# Fitting a nanobody to an arginine-rich face of a methyltransferase

How do you grip a surface where charged and greasy side chains sit side by side? This site, on a methyltransferase FkbM domain-containing protein from Gemmobacter aquaticus, mixes an arginine-rich helix with acidic residues, hydrophobic patches and exposed backbone. A binder has to cover the nonpolar parts without stranding the charges.

Target sequence: MGAQAPATVEELQQKLDKLRRRQRRNERAEWASGFLTAVCGMLRPGDLAIDCGANVGDISARLLASGADVIAFDPEPFAVEKLRHRFADEARFQLIGAAVGTCKGTVHLMRASNFDDNAALGSVKSTVVTGGRMIDETEGNTIAVEQIDFVAFLRDQIARRGEIAFLKMDIEGAELDLIPAIDAAGLFDHIRCTVVETHERKFRARRDDFARMRADIAARHSPSRVNLDWI

Starting nanobody: QVQLVESGGGLVQAGGSLRLSCAASGFTVSSYPMWWYRQAPGKEREWVAAILSKGGSLWYADSVKGRFTISRDNAKNTVYLQMNSLKPEDTAVYYCNVYIRKGPFDDDDYWGQGTQVTVSA

Co-folded model of the target and the binder:
């Protein structure tokens, strides 16, 4: 065999499959960006936007640029450090370094198995829901973090402002329990637009639970009000 | 000066009705969410009902759904709580509340003096 041999049919099919996956990912990202652009164009000064799973603050920055007041949540200590630094002088930004859930308490985050490979990024993809793909479940890769009662928090914000203008939930599987709780409390009718990144691909044992949640939400709310397909 | 004055409380037999009033001054009731809370002896203050500023949406705690009705009269700048089918568990001081925003995350919190509702068995 010389230094370079012709690709086999199997090798070409693997390359094609990889390119197709990348194309699909890029198309989803562009759709999500376009949806967020439209949302931001309708936000006005004094509107409240909430960014759950704020990470390094890219979504929060876009929401702030629209004139909205922004409350961001991220329980991960590296994300909290980056967000505090990034928005240190921003009076319309508030950070709550806690997980969101259905009750107040202490929960444990399981660090993503690729944490060491992504240390240069300074963030950790973590979840409170076990069984997800890429989650390192060894004891040495968990941290204890504060969780707030998010239903109570949303109710308080609606009490103060009359409405929440935008809610983004990217919370690594906690949405499975939290979305039904928000809906049962009647709160989605007082949130102008909610977008959710769901994580059934990470939590394959729970795929039927996600399908049930999606069906229940679709039966009660327009997808433009509660958008579960934002990625 | 923002002021809230509750009235209409009293003693009533179980199954009876009362209408509470919250007269507001210093702001327009239709411009802000208006809330009714209650506090029973030895318990924390809890929300009961709200009328939200946008669209006039009505919101009720589960314990009072179907029995209590919140409304407002913009001409009188007054919010009402109609309480029907009263139970001894409804015995509490009832408060009207509004938040007036001063900054992005800075609200002034205004409460009335409260009105006592007592429901006898």

All structures and binding outcomes here were computed, not measured in an assay. Numbering is sequential along each chain, not by an antibody scheme. Each round edited the reference, meaning the best nanobody up to that point.

## Round 1: Tyr99His and Asp107Glu

Next to the reference, the Tyr99His/Asp107Glu variant was predicted to bind about equally well. In CDR3, Tyr99 had rested against target Ala159 and Arg160, whereas histidine only grazed Arg160. Glu107 kept aspartate's salt bridge to that arginine and added packing, so the longer acid seemed tolerable. The edits were not kept.

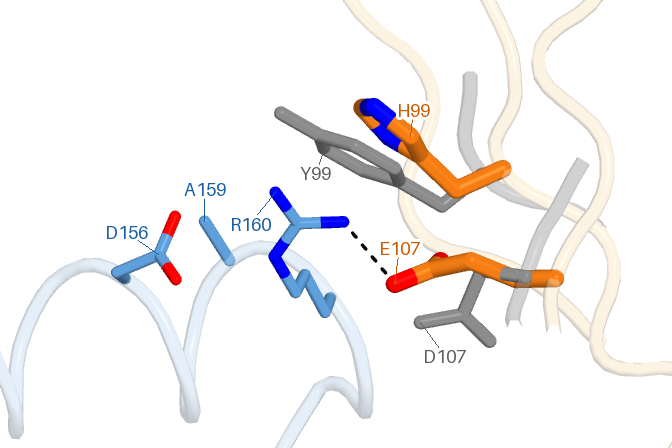
Tyr99His and Asp107Glu near target Ala159 and Arg160, with old side chains gray, new ones orange and target residues blue. Each close-up shows one of several predicted models, with close polar atoms joined by dashes; the text follows the consensus of the predictions, so the two can differ.

## Round 2: Pro33Lys and Tyr99Arg

Predicted binding under Pro33Lys and Tyr99Arg was severely impaired. Pro33 in CDR1 had touched target Gly162, and Tyr99 had lain against Arg160. The variant could not be placed reliably, but two new positive charges near an arginine-rich helix plausibly caused repulsion.

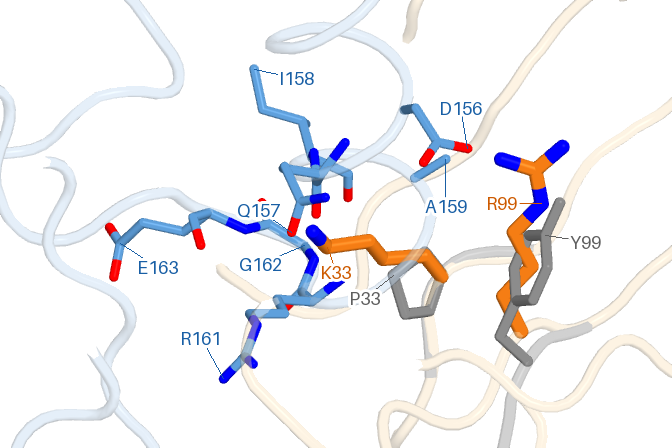
Pro33Lys and Tyr99Arg overlaid on the reference pose near target Ala159, Arg161 and Gly162.

## Round 3: Arg101Gly and Asp107Ser

The binder bearing Arg101Gly and Asp107Ser was predicted to engage the target far less tightly than the reference, with no dependable pose. Arg101 had hydrogen-bonded to the backbone of target Gly46 and leaned on Arg161 despite their like charges. Glycine could do neither, and serine could not replace the salt bridge to target Arg160.

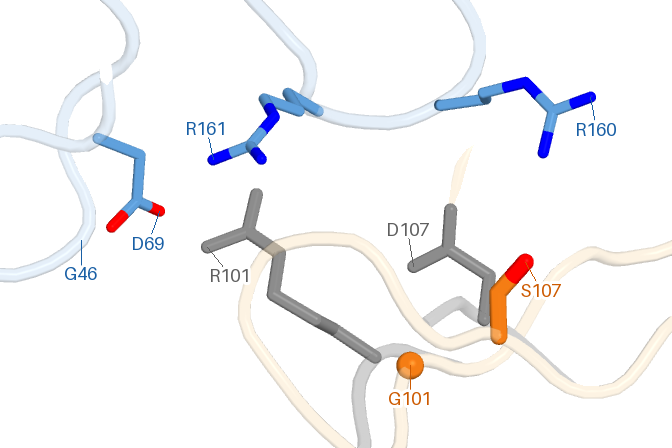
Arg101Gly and Asp107Ser with target Gly46, Asp69, Arg160 and Arg161.

## Round 4: Pro33Asn and Arg101Val

Pro33Asn with Arg101Val greatly weakened predicted binding, leaving the complex uncertain. Valine lacks the reach and donor groups that arginine had used at target Gly46. That was a plausible cause, though asparagine beside target Gly162 could also have contributed.

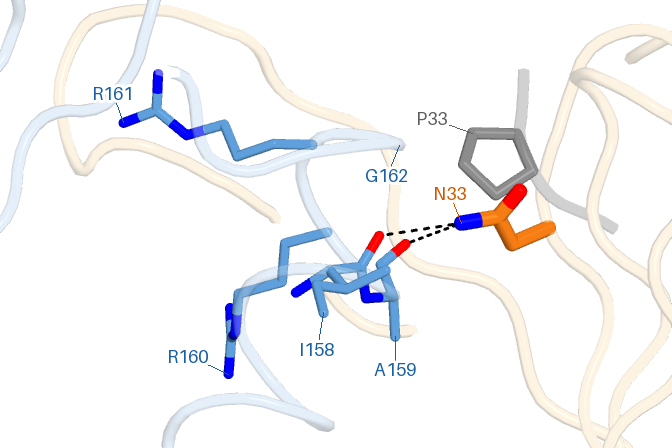
Pro33Asn near target Ala159 and Gly162.

## Round 5: Leu52Tyr and Arg101Glu

With Leu52Tyr and Arg101Glu made, the binder was expected to bind far worse, and no clear pose emerged. Leu52 in CDR2 had only brushed target Gly162 and His190, and tyrosine may have crowded them. Glutamate might seem a good partner for target Arg161, but it could not donate the hydrogen bond to Gly46 and brought negative charge toward Asp69.

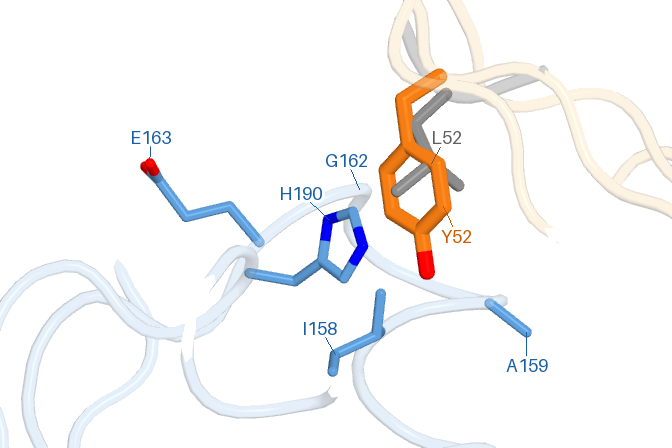
Leu52Tyr overlaid on the reference pose near target Gly162 and His190.

## Round 6: Pro33Thr and Pro104Ile

Within the binder, Pro33Thr and Pro104Ile increased predicted affinity. Where proline had touched target Gly162, Thr33 packed on Ala159 and hydrogen-bonded to its backbone, while Trp35 lost its own bond there. Ile104 in CDR3 retained proline's contacts with target Asp69 and Arg92 and the backbone bond to Arg161, and also reached Ala91.

Nearby, Arg101 gained a salt bridge to target Asp69, Asp107 packed against Arg160, and Tyr99 left Ala159. A small donor and a larger hydrophobe apparently suited these spots, although their contributions could not be separated. This became the reference.

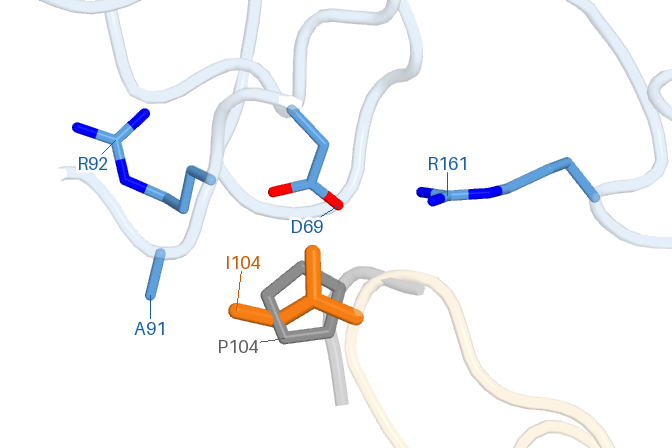
Pro104Ile with target Asp69, Ala91, Arg92 and Arg161.

## Round 7: Ser31Asp and Ser53Lys

Compared with the reference, the Ser31Asp/Ser53Lys variant was modelled as binding about equally well. Position 31 in CDR1 made no lasting contact either way. In CDR2, Ser53 had skimmed target Gly162, while lysine packed on Arg161 and Gly162 and bonded to the Arg160 backbone. Like-charge repulsion may have offset those gains, and neither edit was retained.

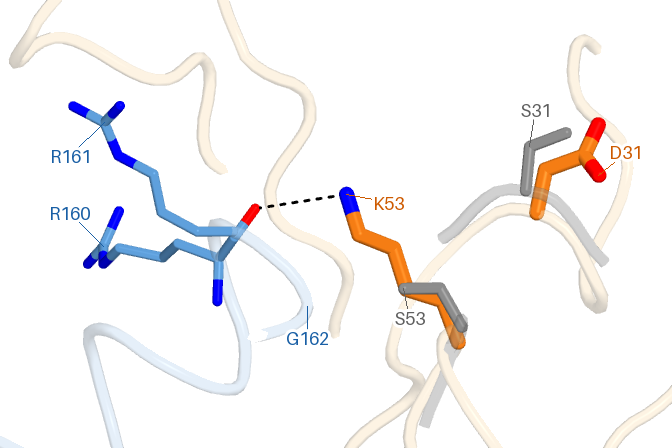
Ser53Lys and Ser31Asp with target Arg160, Arg161 and Gly162.

## Round 8: Ser57Ile and Arg101His

Binding under Ser57Ile and Arg101His was predicted to be badly impaired, and the variant had no trustworthy placement. Short and mostly neutral, histidine was unlikely to sustain the salt bridge to target Asp69. Isoleucine also added bulk where CDR2's Ser57 had just reached target His190.

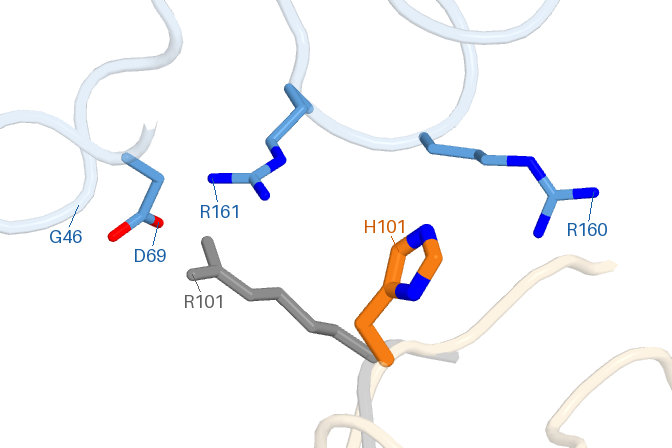
Arg101His overlaid on the reference pose near target Asp69 and Arg161.

## Round 9: Trp35Leu and Asp107Pro

The binder bearing Trp35Leu and Asp107Pro was predicted to hold the target much less tightly, without a settled pose. Trp35 in CDR1 had covered target Arg155 and Ala159, and leucine offered less surface. Proline removed the acid facing target Arg160 and may have distorted CDR3.

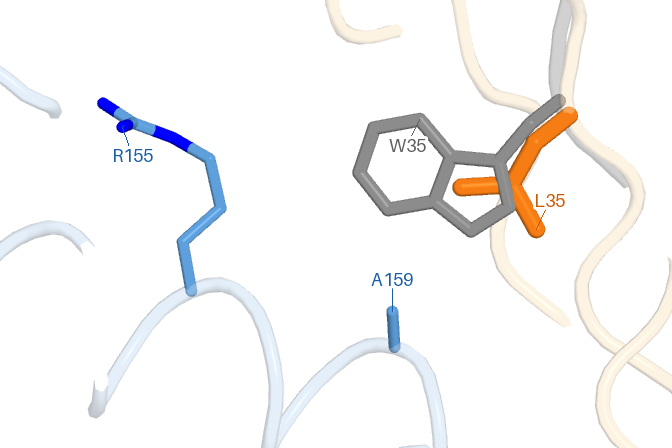
Trp35Leu with target Arg155 and Ala159.

## Round 10: Arg101Lys and Ile104Leu

Arg101Lys with Ile104Leu sharply weakened computed binding, and the pose became unreliable. Lysine kept the charge but lacked arginine's flat, forked head for pairing with target Asp69. Leucine shifted the branch point of a side chain fitted against target Asp69, Ala91 and Arg92. Shape apparently mattered at one or both positions.

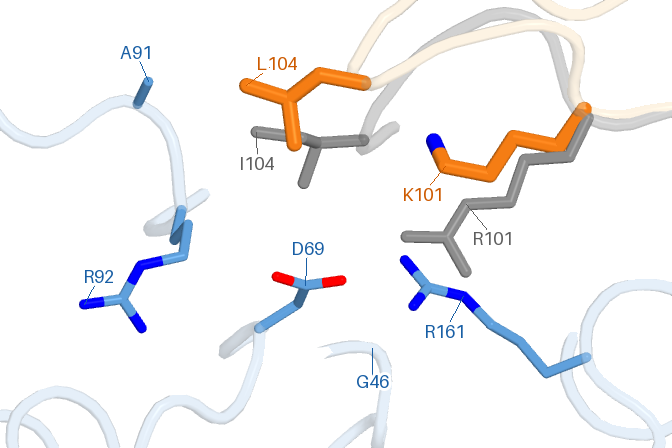
Ile104Leu and Arg101Lys overlaid on the reference pose near target Asp69, Ala91 and Arg92.

## Round 11: Trp59Val and Phe105Leu

Once Trp59Val and Phe105Leu were made, the binder was expected to bind far worse and could not be positioned with certainty. Trp59 in CDR2 had spanned target Arg155, Ile158, Leu187 and His190. Phe105 in CDR3 had lain across target Asp69 to Ile71 and Arg92 to Gln94. Smaller aliphatic side chains probably could not cover these broad patches.

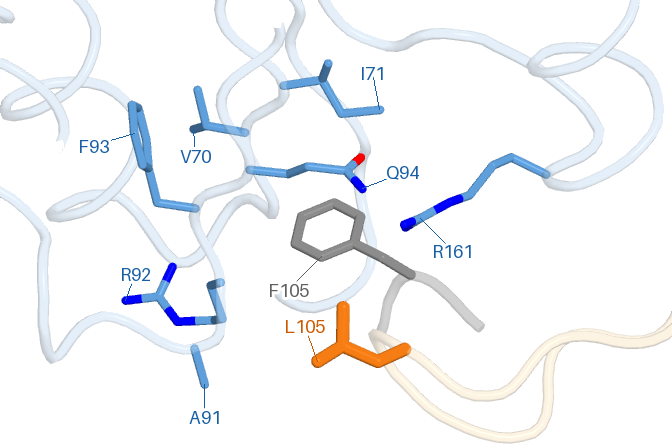
Phe105Leu overlaid on the reference pose near target Val70, Ile71, Phe93 and Gln94.

## Round 12: Tyr99Gln and Phe105Met

The Tyr99Gln and Phe105Met edits decreased predicted affinity. Gln99 scarcely reached target Arg160, where tyrosine had packed. Met105 kept target Ile71 and Gln94 and gained Ile96 and a backbone bond to Arg160, but abandoned Asp69, Val70, Arg92 and Phe93. Arg101 also lost its salt bridge, suggesting that the phenyl ring had helped position the loop. A new bond from Trp59 to target His190 did not make up the difference.

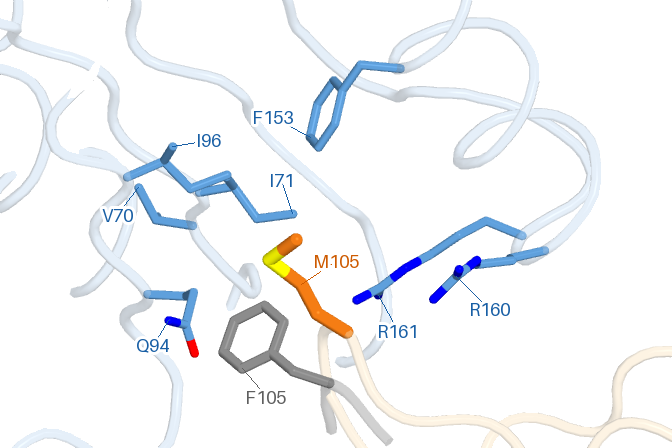
Phe105Met with target Ile71, Gln94, Ile96 and Arg160.

## Round 13: Lys54Arg and Ser57Ala

Beside the reference, the Lys54Arg/Ser57Ala variant was predicted to bind about as well. Arg54 in CDR2 preserved lysine's contact with target Gly162 and salt bridge to Glu163, adding some packing on the latter. Ala57, like serine, only grazed target His190. The chemistry changed little, and the reference stayed.

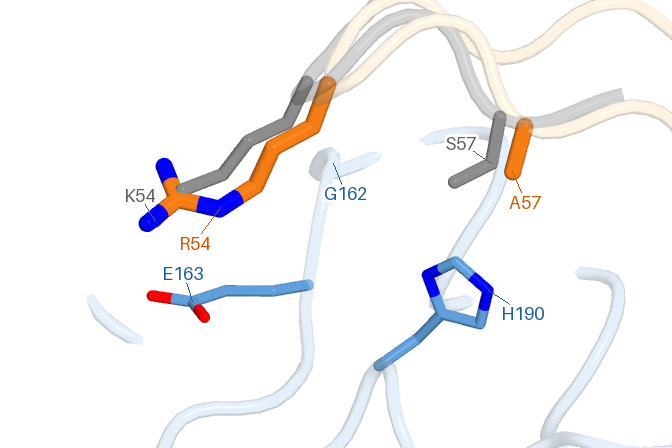
Lys54Arg and Ser57Ala with target Gly162, Glu163 and His190.

## Round 14: Lys54Arg and Tyr99Gly

Predicted binding under Lys54Arg and Tyr99Gly was improved. Arg54 made the same contacts with target Gly162 and Glu163 as lysine. Gly99 gave up tyrosine's packing on target Arg160, and Leu52 lost its packing on His190, so the contacts did not explain the gain. Round 13 hinted that glycine was responsible, perhaps by letting CDR3 relax, but neither edit was tested alone. Both were carried forward.

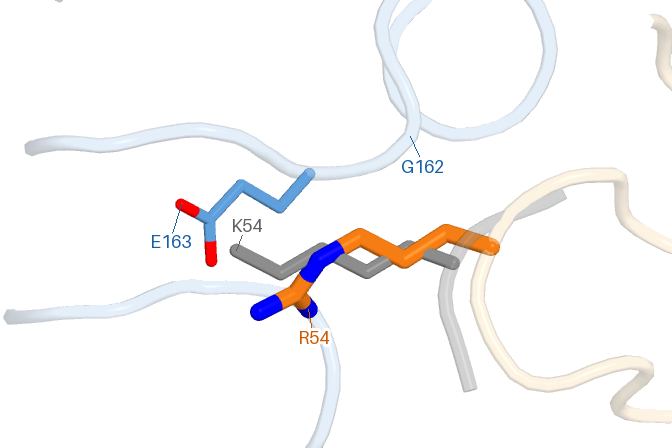
Lys54Arg with target Gly162 and Glu163.

## Round 15: Phe105Gly and Asp107Leu

The binder bearing Phe105Gly and Asp107Leu was predicted to engage far less tightly than the reference, with no credible pose. Glycine removed the ring lying on the target's strands, and leucine removed the charge paired with target Arg160. Either loss could have unseated CDR3.

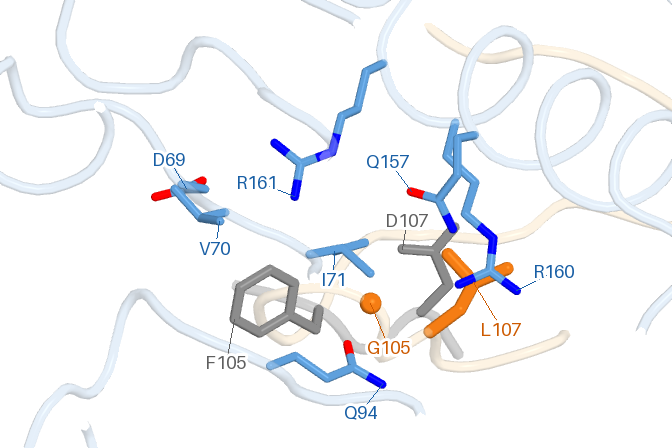
Phe105Gly and Asp107Leu with target Val70, Ile71, Gln94 and Arg160.

## What this target wants

The best design came from round 14 and carried Pro33Thr, Lys54Arg, Tyr99Gly and Pro104Ile. It was predicted to bind far better than the start, with a confidently modelled interface.

Final nanobody: QVQLVESGGGLVQAGGSLRLSCAASGFTVSSYTMWWYRQAPGKEREWVAAILSRGGSLWYADSVKGRFTISRDNAKNTVYLQMNSLKPEDTAVYYCNVGIRKGIFDDDDYWGQGTQVTVSA

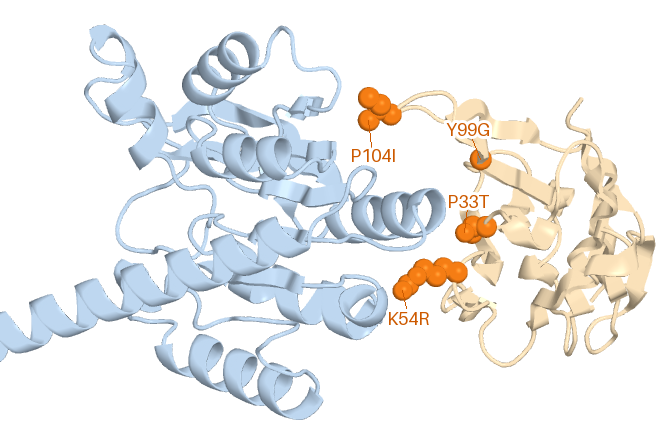
The whole final complex, with the target pale blue, the binder pale orange and side chains that differ from the start as orange spheres.

The predictions favored broad aromatics, with binder Phe105 on the target strands around Ile71 and Phe93, and Trp35, Trp59 and framework Trp47 around target Arg155. They also favored a small hydrogen-bond donor at binder position 33 for target Ala159, isoleucine at 104 against target Ala91 and Arg92, and glycine at 99.

Three charge pairs completed the interface: binder Arg101 with target Asp69, an acid at 107 with target Arg160, and a basic residue at 54 with target Glu163. The predictions argued against replacing Arg101, even with lysine, removing the acid at 107, shrinking Trp35, Trp59 or Phe105, or putting positive charges at 33 and 99. Because edits came in pairs, each single-position preference remains an inference.